The target was a carrier domain-containing protein from Streptomyces, or possibly one domain of it.

Target sequence: MSDQLTPGHALLLEFVDLPELLDGIGRDDDLTTAGLNSGDLIRLALAIEEQTGNPLDDDELTALHTVAGIDQVLTARSADVSEAA

Starting antibody Fv, numbered sequentially along each chain: VH: EVQLVESGGGLVQPGGSLRLSCAASGFTFSDYSMNWVRQAPGKGLEWVGEITVLFLPPTTHYAESVKGRFTISRDDSKNSLYLQMNSLKTEDTAVYYCARDDITLSSGRHRLYGLDPWGQGTTVTVSS VL: DIVMTQTPLSLSVTPGQPASISCKSSQSLEFRKRYQFLNWVLQKPGQSPQRLIYEASNRASGVPDRFSGSGSGTDFTLKISRVEAEDVGVYYCMQGYKLPTFGQGTKLEIK

Here is the predicted structure of the unmutated complex.
Amino acid sequence: MSDQLTPGHALLLEFVDLPELLDGIGRDDDLTTAGLNSGDLIRLALAIEEQTGNPLDDDELTALHTVAGIDQVLTARSADVSEAA
Amino acid sequence: EVQLVESGGGLVQPGGSLRLSCAASGFTFSDYSMNWVRQAPGKGLEWVGEITVLFLPPTTHYAESVKGRFTISRDDSKNSLYLQMNSLKTEDTAVYYCARDDITLSSGRHRLYGLDPWGQGTTVTVSS
Amino acid sequence: DIVMTQTPLSLSVTPGQPASISCKSSQSLEFRKRYQFLNWVLQKPGQSPQRLIYEASNRASGVPDRFSGSGSGTDFTLKISRVEAEDVGVYYCMQGYKLPTFGQGTKLEIK
Repeated sequence: MSDQLTPGHALLLEFVDLPELLDGIGRDDDLTTAGLNSGDLIRLALAIEEQTGNPLDDDELTALHTVAGIDQVLTARSADVSEAA
Repeated sequence: EVQLVESGGGLVQPGGSLRLSCAASGFTFSDYSMNWVRQAPGKGLEWVGEITVLFLPPTTHYAESVKGRFTISRDDSKNSLYLQMNSLKTEDTAVYYCARDDITLSSGRHRLYGLDPWGQGTTVTVSS
Repeated sequence: DIVMTQTPLSLSVTPGQPASISCKSSQSLEFRKRYQFLNWVLQKPGQSPQRLIYEASNRASGVPDRFSGSGSGTDFTLKISRVEAEDVGVYYCMQGYKLPTFGQGTKLEIK
């Protein structure tokens, strides 16, 4: 049975050249095993910053190595925007 | 002030090995991803590979033409970047440059600064 | 691999006259309608490469204002409003969208 597509997984699919590289990747798997390079990481960081309006800090950048980490960053930033409204 | 100096080039026979070094100064070396770029005689620039610190631990990526034969490493305590070249071919003859990936993701600065600085280069000649 | 195509490959210019170099990529270098992963690099005779333009249009520190970059997506241009003798060398465009690749280079000479 296939995994449910999370916000982090969906975001990666926007710009990964070969989406098949993400097939079967677990939420805690290191994205370097999927073949992501520095360009992919830069684009991921830019996408998150534009989506949420704030620069990433060092802890957030470190978290982007897994789908779970991306989801955590996106979730935390969503809660912040809601609270500020 | 910000400087990169390559060394270790020389003449080597096909099938041989050579290790290049790049000494960095004037910046916090451990904060930056690093690249190797080469230029064959009379030809243009060709990217060889990178070691990125956007991942922890650092990861490496290579051009298809060198994958499996070349290995990039770094020693942050010595401010040094290395290129181990094995199974050398005549087509690997080139000047080899190290270059810093000048990326800043977290400030109001431009985020995609490209490669700066470049070293002065070291020459590798692979010939019988 | 993203193929970068420069035209012309050679350019001979009278000092004081303008010069223009085109760079086309086989894929768009634009991300989120805002970022252009395109850089220009100059290699002067006998020297190592040096950064000239980043993000398609921004001059690196120390680069004279007679140099300007423009373009987006797949089409980029480097212009020199008034060529000087010190501008001779080979100009490369470079993409950083994926694993970096360079154009073939454009050699600029003085007539």

All structures and effects on binding were predicted rather than measured, and are at best reasonable estimates.

## Variant 1: heavy R111K

With heavy R111K, predicted binding persisted about unchanged from the starting design, which remained the incumbent. In CDR-H3, Arg111 had rested against target Leu46 and formed a salt bridge with target Glu49. Lysine kept the charge but made no steady contact, suggesting that this bridge contributed little.

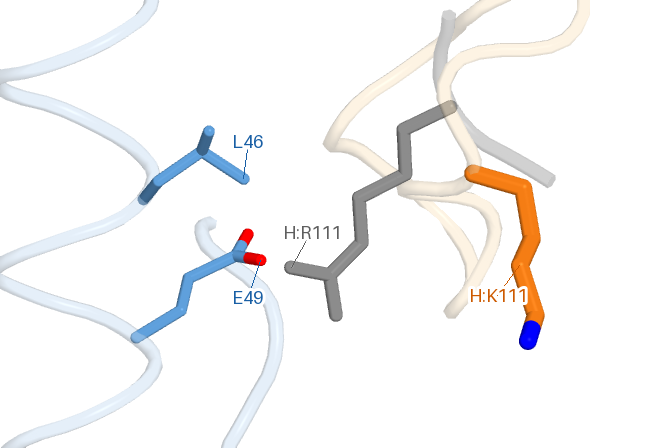
Heavy R111K near target Leu46 and Glu49, with the old side chain gray, the new one orange and target residues blue. Throughout, dashed lines are the polar contacts of just the one model drawn; some don't hold up in repeat predictions, and the text doesn't count them.

## Variant 2: heavy T59L + light R32Y

With heavy T59L + light R32Y, the design ranked alongside the incumbent in predicted binding and was set aside. Leucine in CDR-H2 touched target Thr32, as threonine had. Tyrosine in CDR-L1 lost arginine's salt bridge to target Glu14 but preserved the packing against Ala47 and Glu50.

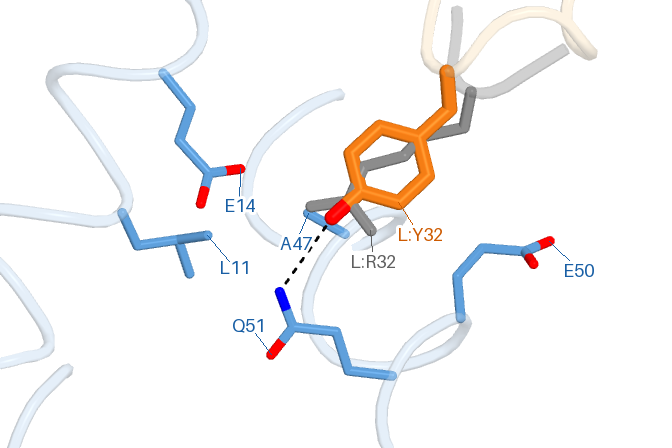
Light R32Y near target Glu14, Ala47 and Glu50.

## Variant 3: heavy L54I

The binding prediction for heavy L54I was no appreciable change, so leucine stayed. Both isomers lay against target Ile42, and this hydrophobic CDR-H2 contact seemed indifferent to where the side chain branched.

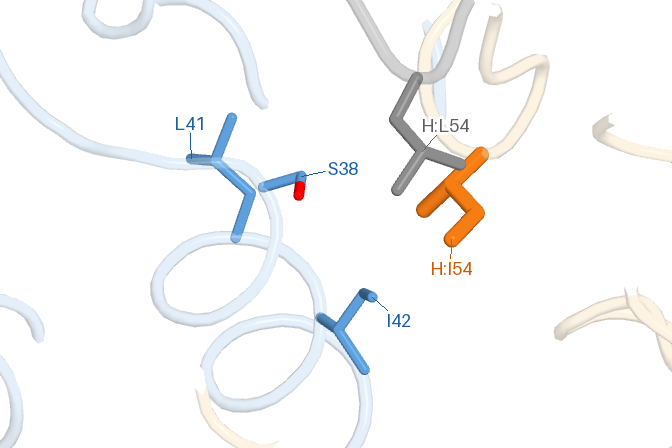
Heavy L54I near target Ser38, Leu41 and Ile42.

## Variant 4: heavy L56P + R111L

Taken together, heavy L56P + R111L appeared neutral for modelled binding and were not kept. Proline, which lacks an amide hydrogen, still touched target Thr62 but lost the backbone hydrogen bond to His65. Heavy Leu111 gave up arginine's contacts with target Leu46 and Glu49. New packing elsewhere, including heavy Thr52 against target Ser38, may have compensated.

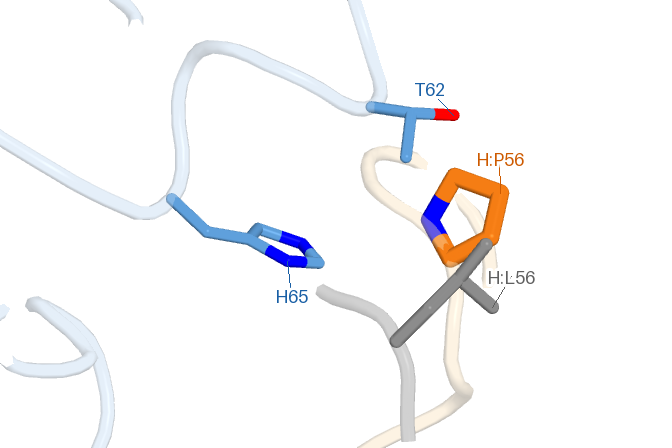
Heavy L56P near target Thr62 and His65.

## Variant 5: heavy F55M

For heavy F55M, computed binding held about level, and the incumbent stood. Phenylalanine in CDR-H2 had lain among target Thr32, Leu36, Leu41 and His65. Methionine exchanged Leu36 for Leu31 and kept the rest, suggesting that a flexible hydrophobic chain could replace the ring.

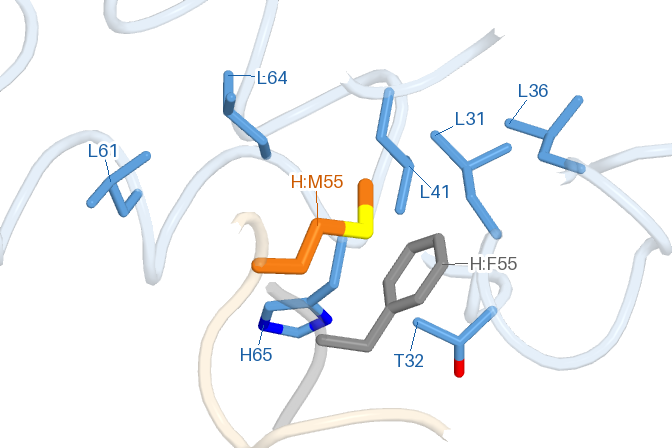
Heavy F55M near target Leu31, Thr32, Leu36, Leu41 and His65.

## Variant 6: light K98S

With light K98S, the design ranked above the incumbent in predicted binding and replaced it. Lysine in CDR-L3 had packed against target Asp17 and formed a salt bridge with it, whereas serine made a hydrogen bond to that loop residue. A short polar side chain may have cost less to immobilize and desolvate than a long charged one.

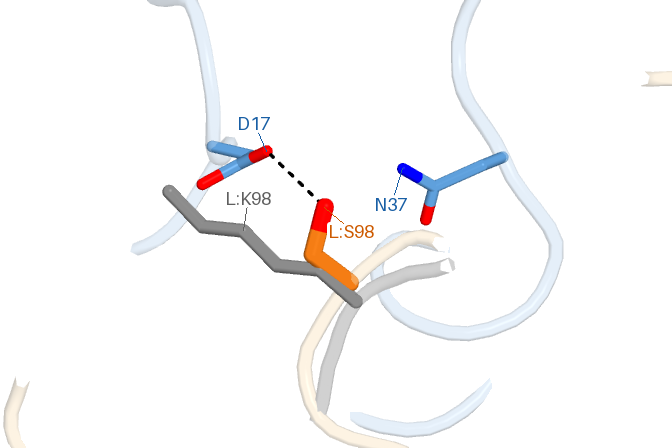
Light K98S near target Asp17 and Asn37.

## Variant 7: light F31M

The prediction for light F31M was essentially no change in binding, and phenylalanine was retained. Methionine in CDR-L1 covered the same target residues, Phe15, Arg43 and Leu46, and also reached Ala47. This largely nonpolar patch apparently did not require an aromatic partner.

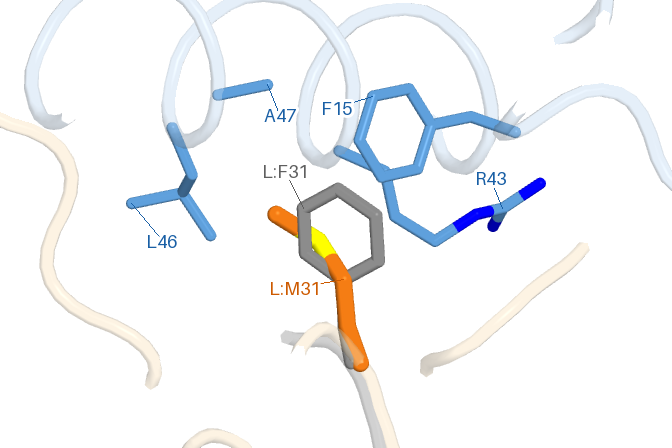
Light F31M near target Phe15, Arg43, Leu46 and Ala47.

## Variant 8: light R32Y

On its own, light R32Y appeared neutral for computed binding and was dropped. Salt bridges to target Glu14 and Glu50 disappeared, while the ring lay against Ala47 and Glu50. Nearby, light Tyr35 gained packing and a hydrogen bond with target Glu50, perhaps offsetting the lost charge pairing.

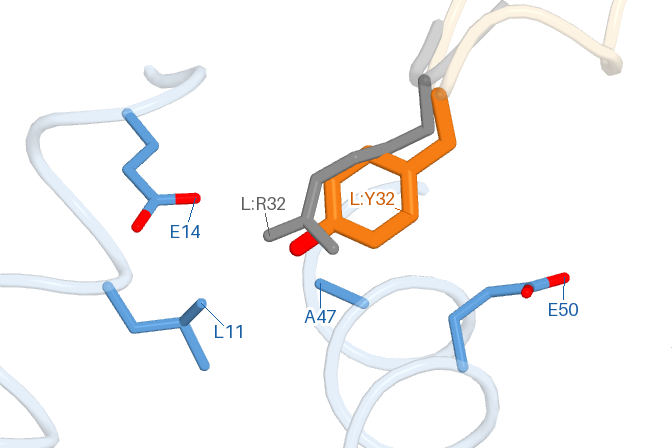
Light R32Y near target Leu11, Glu14, Ala47 and Glu50.

## Variant 9: heavy L54V + H110V

After heavy L54V + H110V, predicted binding remained much the same, and neither was adopted. The shorter heavy Val54 kept target Leu41 but lost Ser38 and Ile42. In CDR-H3, His110 had touched and hydrogen-bonded to target Glu49; valine bonded to it through the backbone and leaned on target Leu46. Opposing effects could have cancelled.

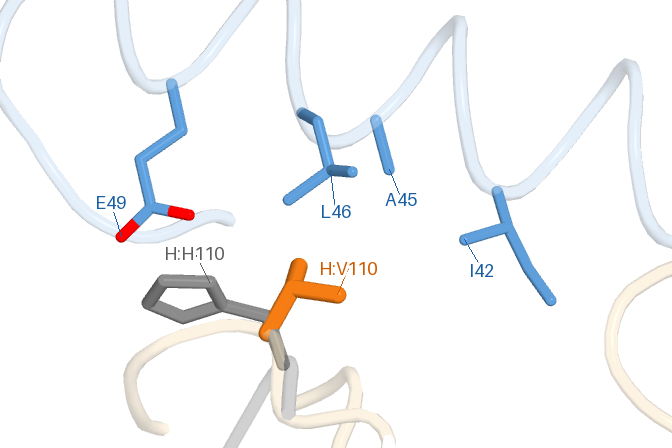
Heavy H110V near target Ile42, Ala45, Leu46 and Glu49.

## Variant 10: heavy H110T + Y113R

With heavy H110T + Y113R, the design was predicted to outrank the incumbent as a binder, and both substitutions were carried forward. Threonine, which offers a hydroxyl and a methyl group, preserved the hydrogen bond to target Glu49 and added packing against Leu46. Neither tyrosine nor arginine at heavy position 113 made steady target contact in this comparison. Threonine's fit was a plausible explanation, but neither substitution was tested alone.

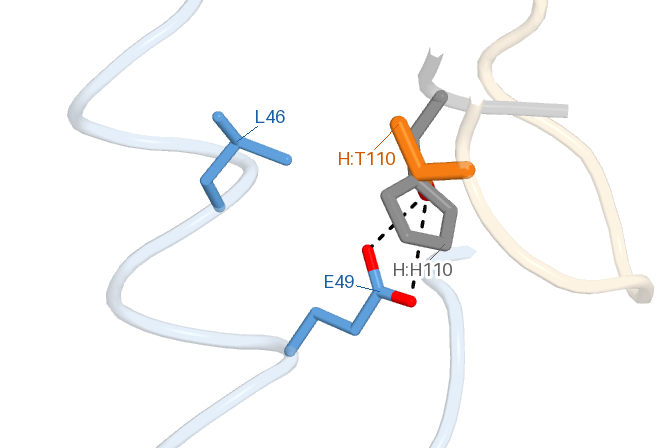
Heavy H110T near target Leu46 and Glu49.

## Variant 11: heavy L54N

The computed verdict on heavy L54N was no real change in binding, leaving the incumbent in place. Leucine had rested on target Leu41 and Ile42, which the polar asparagine only grazed. Either that packing mattered little, or new contacts from heavy Thr110 to target Ala45 and Glu49 made up for it.

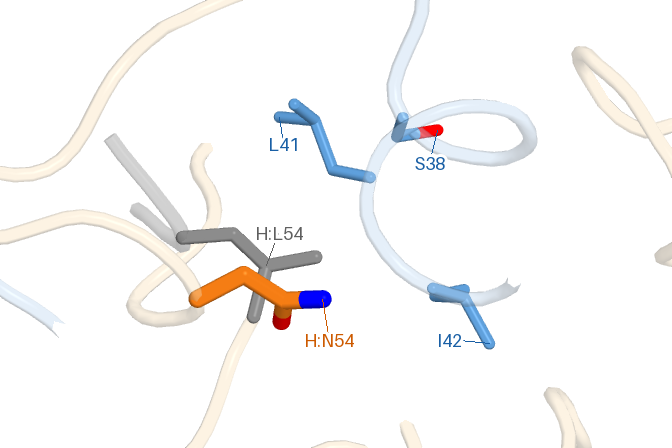
Heavy L54N near target Ser38, Leu41 and Ile42.

## Variant 12: heavy T52F

Taken alone, heavy T52F appeared to favor modelled binding, and this variant became the incumbent. Threonine in CDR-H2 had reached only target Ser38, whereas phenylalanine extended across Leu41 and Ile42 as well. Burying this hydrophobic helix surface probably explained the gain. Its neighbors adjusted: heavy Leu54 left target Ile42, and heavy Phe55 exchanged target Thr32 for Leu61.

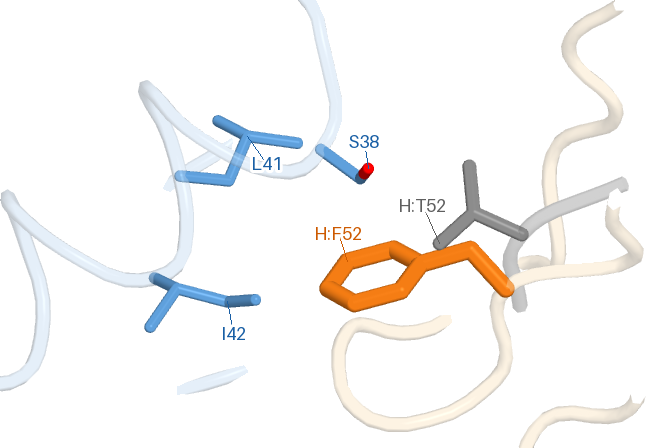
Heavy T52F near target Ser38, Leu41 and Ile42.

## Variant 13: light R32Y + F37W

For light R32Y + F37W, predicted binding deteriorated, and the pair was rejected. Light Tyr32 traded the salt bridge to target Glu14 for packing against Glu50 and Gln51 and a hydrogen bond to Gln51. Light Trp37 kept target Ile42 and Leu46 and added Arg43, while heavy Leu56 lost its backbone bond to target His65. Since R32Y had been tolerated earlier, suspicion fell on the bulky tryptophan, although the background had changed and F37W was never isolated.

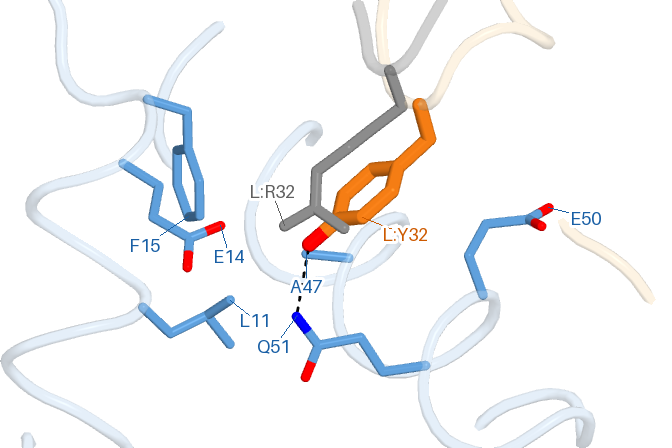
Light R32Y near target Glu14, Ala47, Glu50 and Gln51.

## Variant 14: heavy E50T + light Y97N

With heavy E50T + light Y97N, the design fell below the incumbent in expected binding and was discarded. Threonine lacked the hydrogen bond from heavy Glu50 to target Ser38, and heavy Arg113 lost a bond it had by then formed with that serine. In CDR-L3, asparagine kept the backbone bond to target Arg43 but replaced tyrosine's packing with a further hydrogen bond. Either the disrupted polar network or the missing ring could have been responsible.

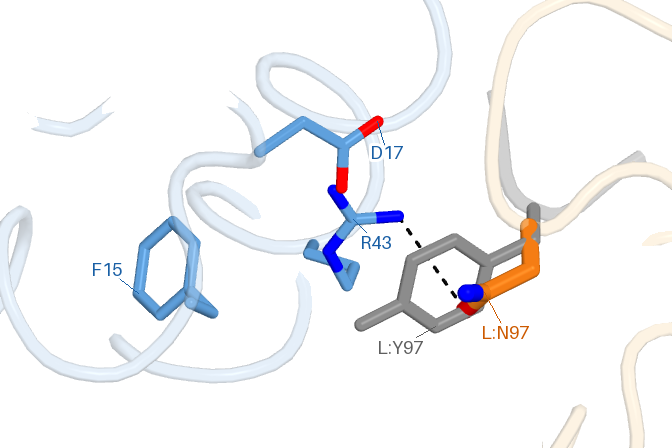
Light Y97N near target Phe15, Asp17 and Arg43.

## Variant 15: light F31Y

The binding prediction for light F31Y was a loss, so phenylalanine stayed. Tyrosine still covered target Phe15, Arg43 and Leu46 and gained a hydrogen bond to the Arg43 backbone, but lost Ala47. Given that methionine had been tolerated, the likely difficulty was accommodating a hydroxyl in a nonpolar site, at a cost the new bond did not repay.

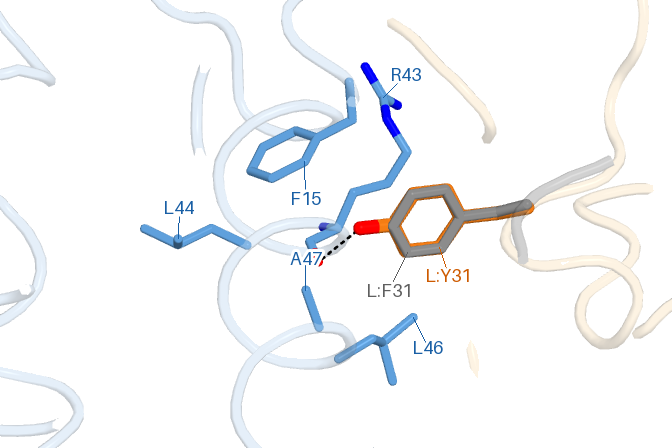
Light F31Y near target Phe15, Arg43, Leu46 and Ala47.

## Variant 16: heavy F55W + S106V

Together, heavy F55W + S106V appeared neutral for predicted binding and were not retained. Tryptophan kept target Leu41 and His65 but exchanged Ala45, Leu61 and Leu64 for Thr32 and Leu36, consistent with a broad patch accepting various large hydrophobic groups. In CDR-H3, Ser106 had only brushed the target, and valine made no steady contact.

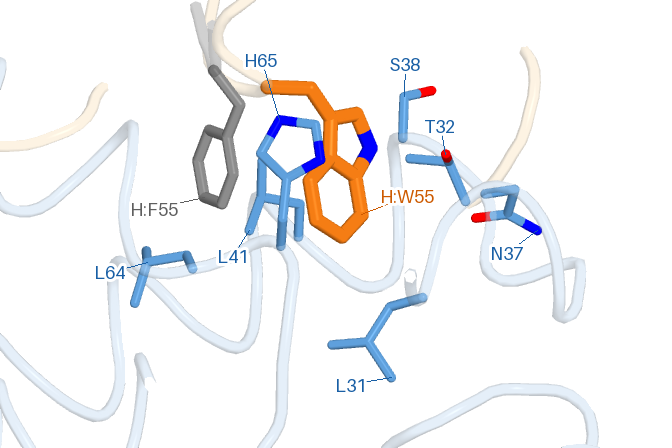
Heavy F55W near target Thr32, Leu41, Leu64 and His65.

## Variant 17: heavy L56Q + light R32N

After heavy L56Q + light R32N, computed binding was about unchanged, and the incumbent stood. Glutamine lost the backbone hydrogen bond to target His65, while asparagine lost the salt bridge to target Glu14 and the packing against Ala47. Both merely skimmed the surface, so the contacts did not explain why the losses were tolerated.

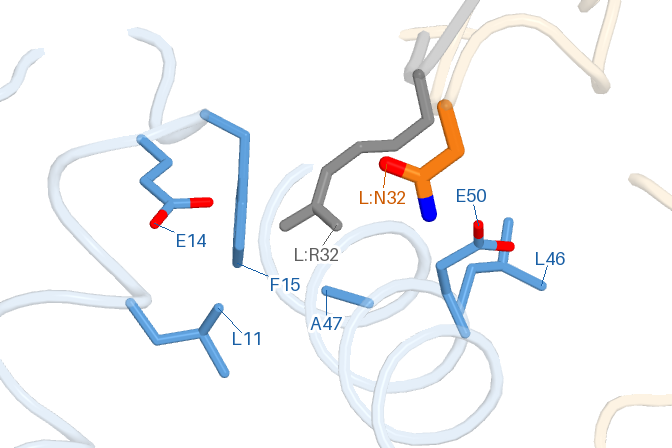
Light R32N near target Glu14, Leu46, Ala47 and Glu50.

## The resulting design

The best design was variant 12, carrying light K98S and heavy T52F + H110T + Y113R. Its predicted binding ranked far above that of the start, with moderate confidence in the modelled interface.

Final sequence: VH: EVQLVESGGGLVQPGGSLRLSCAASGFTFSDYSMNWVRQAPGKGLEWVGEIFVLFLPPTTHYAESVKGRFTISRDDSKNSLYLQMNSLKTEDTAVYYCARDDITLSSGRTRLRGLDPWGQGTTVTVSS VL: DIVMTQTPLSLSVTPGQPASISCKSSQSLEFRKRYQFLNWVLQKPGQSPQRLIYEASNRASGVPDRFSGSGSGTDFTLKISRVEAEDVGVYYCMQGYSLPTFGQGTKLEIK

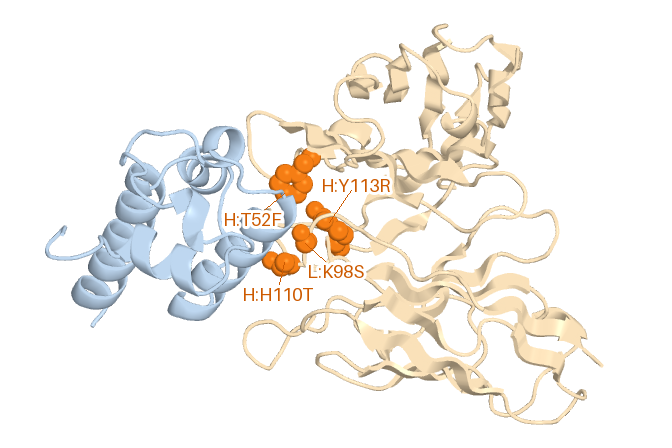
The whole final complex, with the target pale blue, the binder pale orange and side chains that differ from the start as orange spheres.

The predictions favored hydrophobic coverage of the target's helices. Heavy Phe52 and Ile103 covered target Ile42, while heavy Phe55 and Leu105 met Ala45 and Leu61; methionine or tryptophan also served at heavy position 55. Light Phe31, Tyr35 and Phe37 gathered around target Leu46, with light position 31 best kept nonpolar, and light Tyr97 lay against target Arg43.

Among polar contacts, the predictions favored serine over lysine at light position 98, facing target Asp17. They also favored heavy Thr110 and Arg113 as a pair, the former bonding to target Glu49 and the latter joining heavy Glu50 at target Ser38. Salt bridges from heavy Arg111 and light Arg32 seemed dispensable, and heavy positions 54 and 56 were permissive. The changes to avoid, by these predictions, were tyrosine at light position 31 and the combinations light R32Y + F37W and heavy E50T + light Y97N.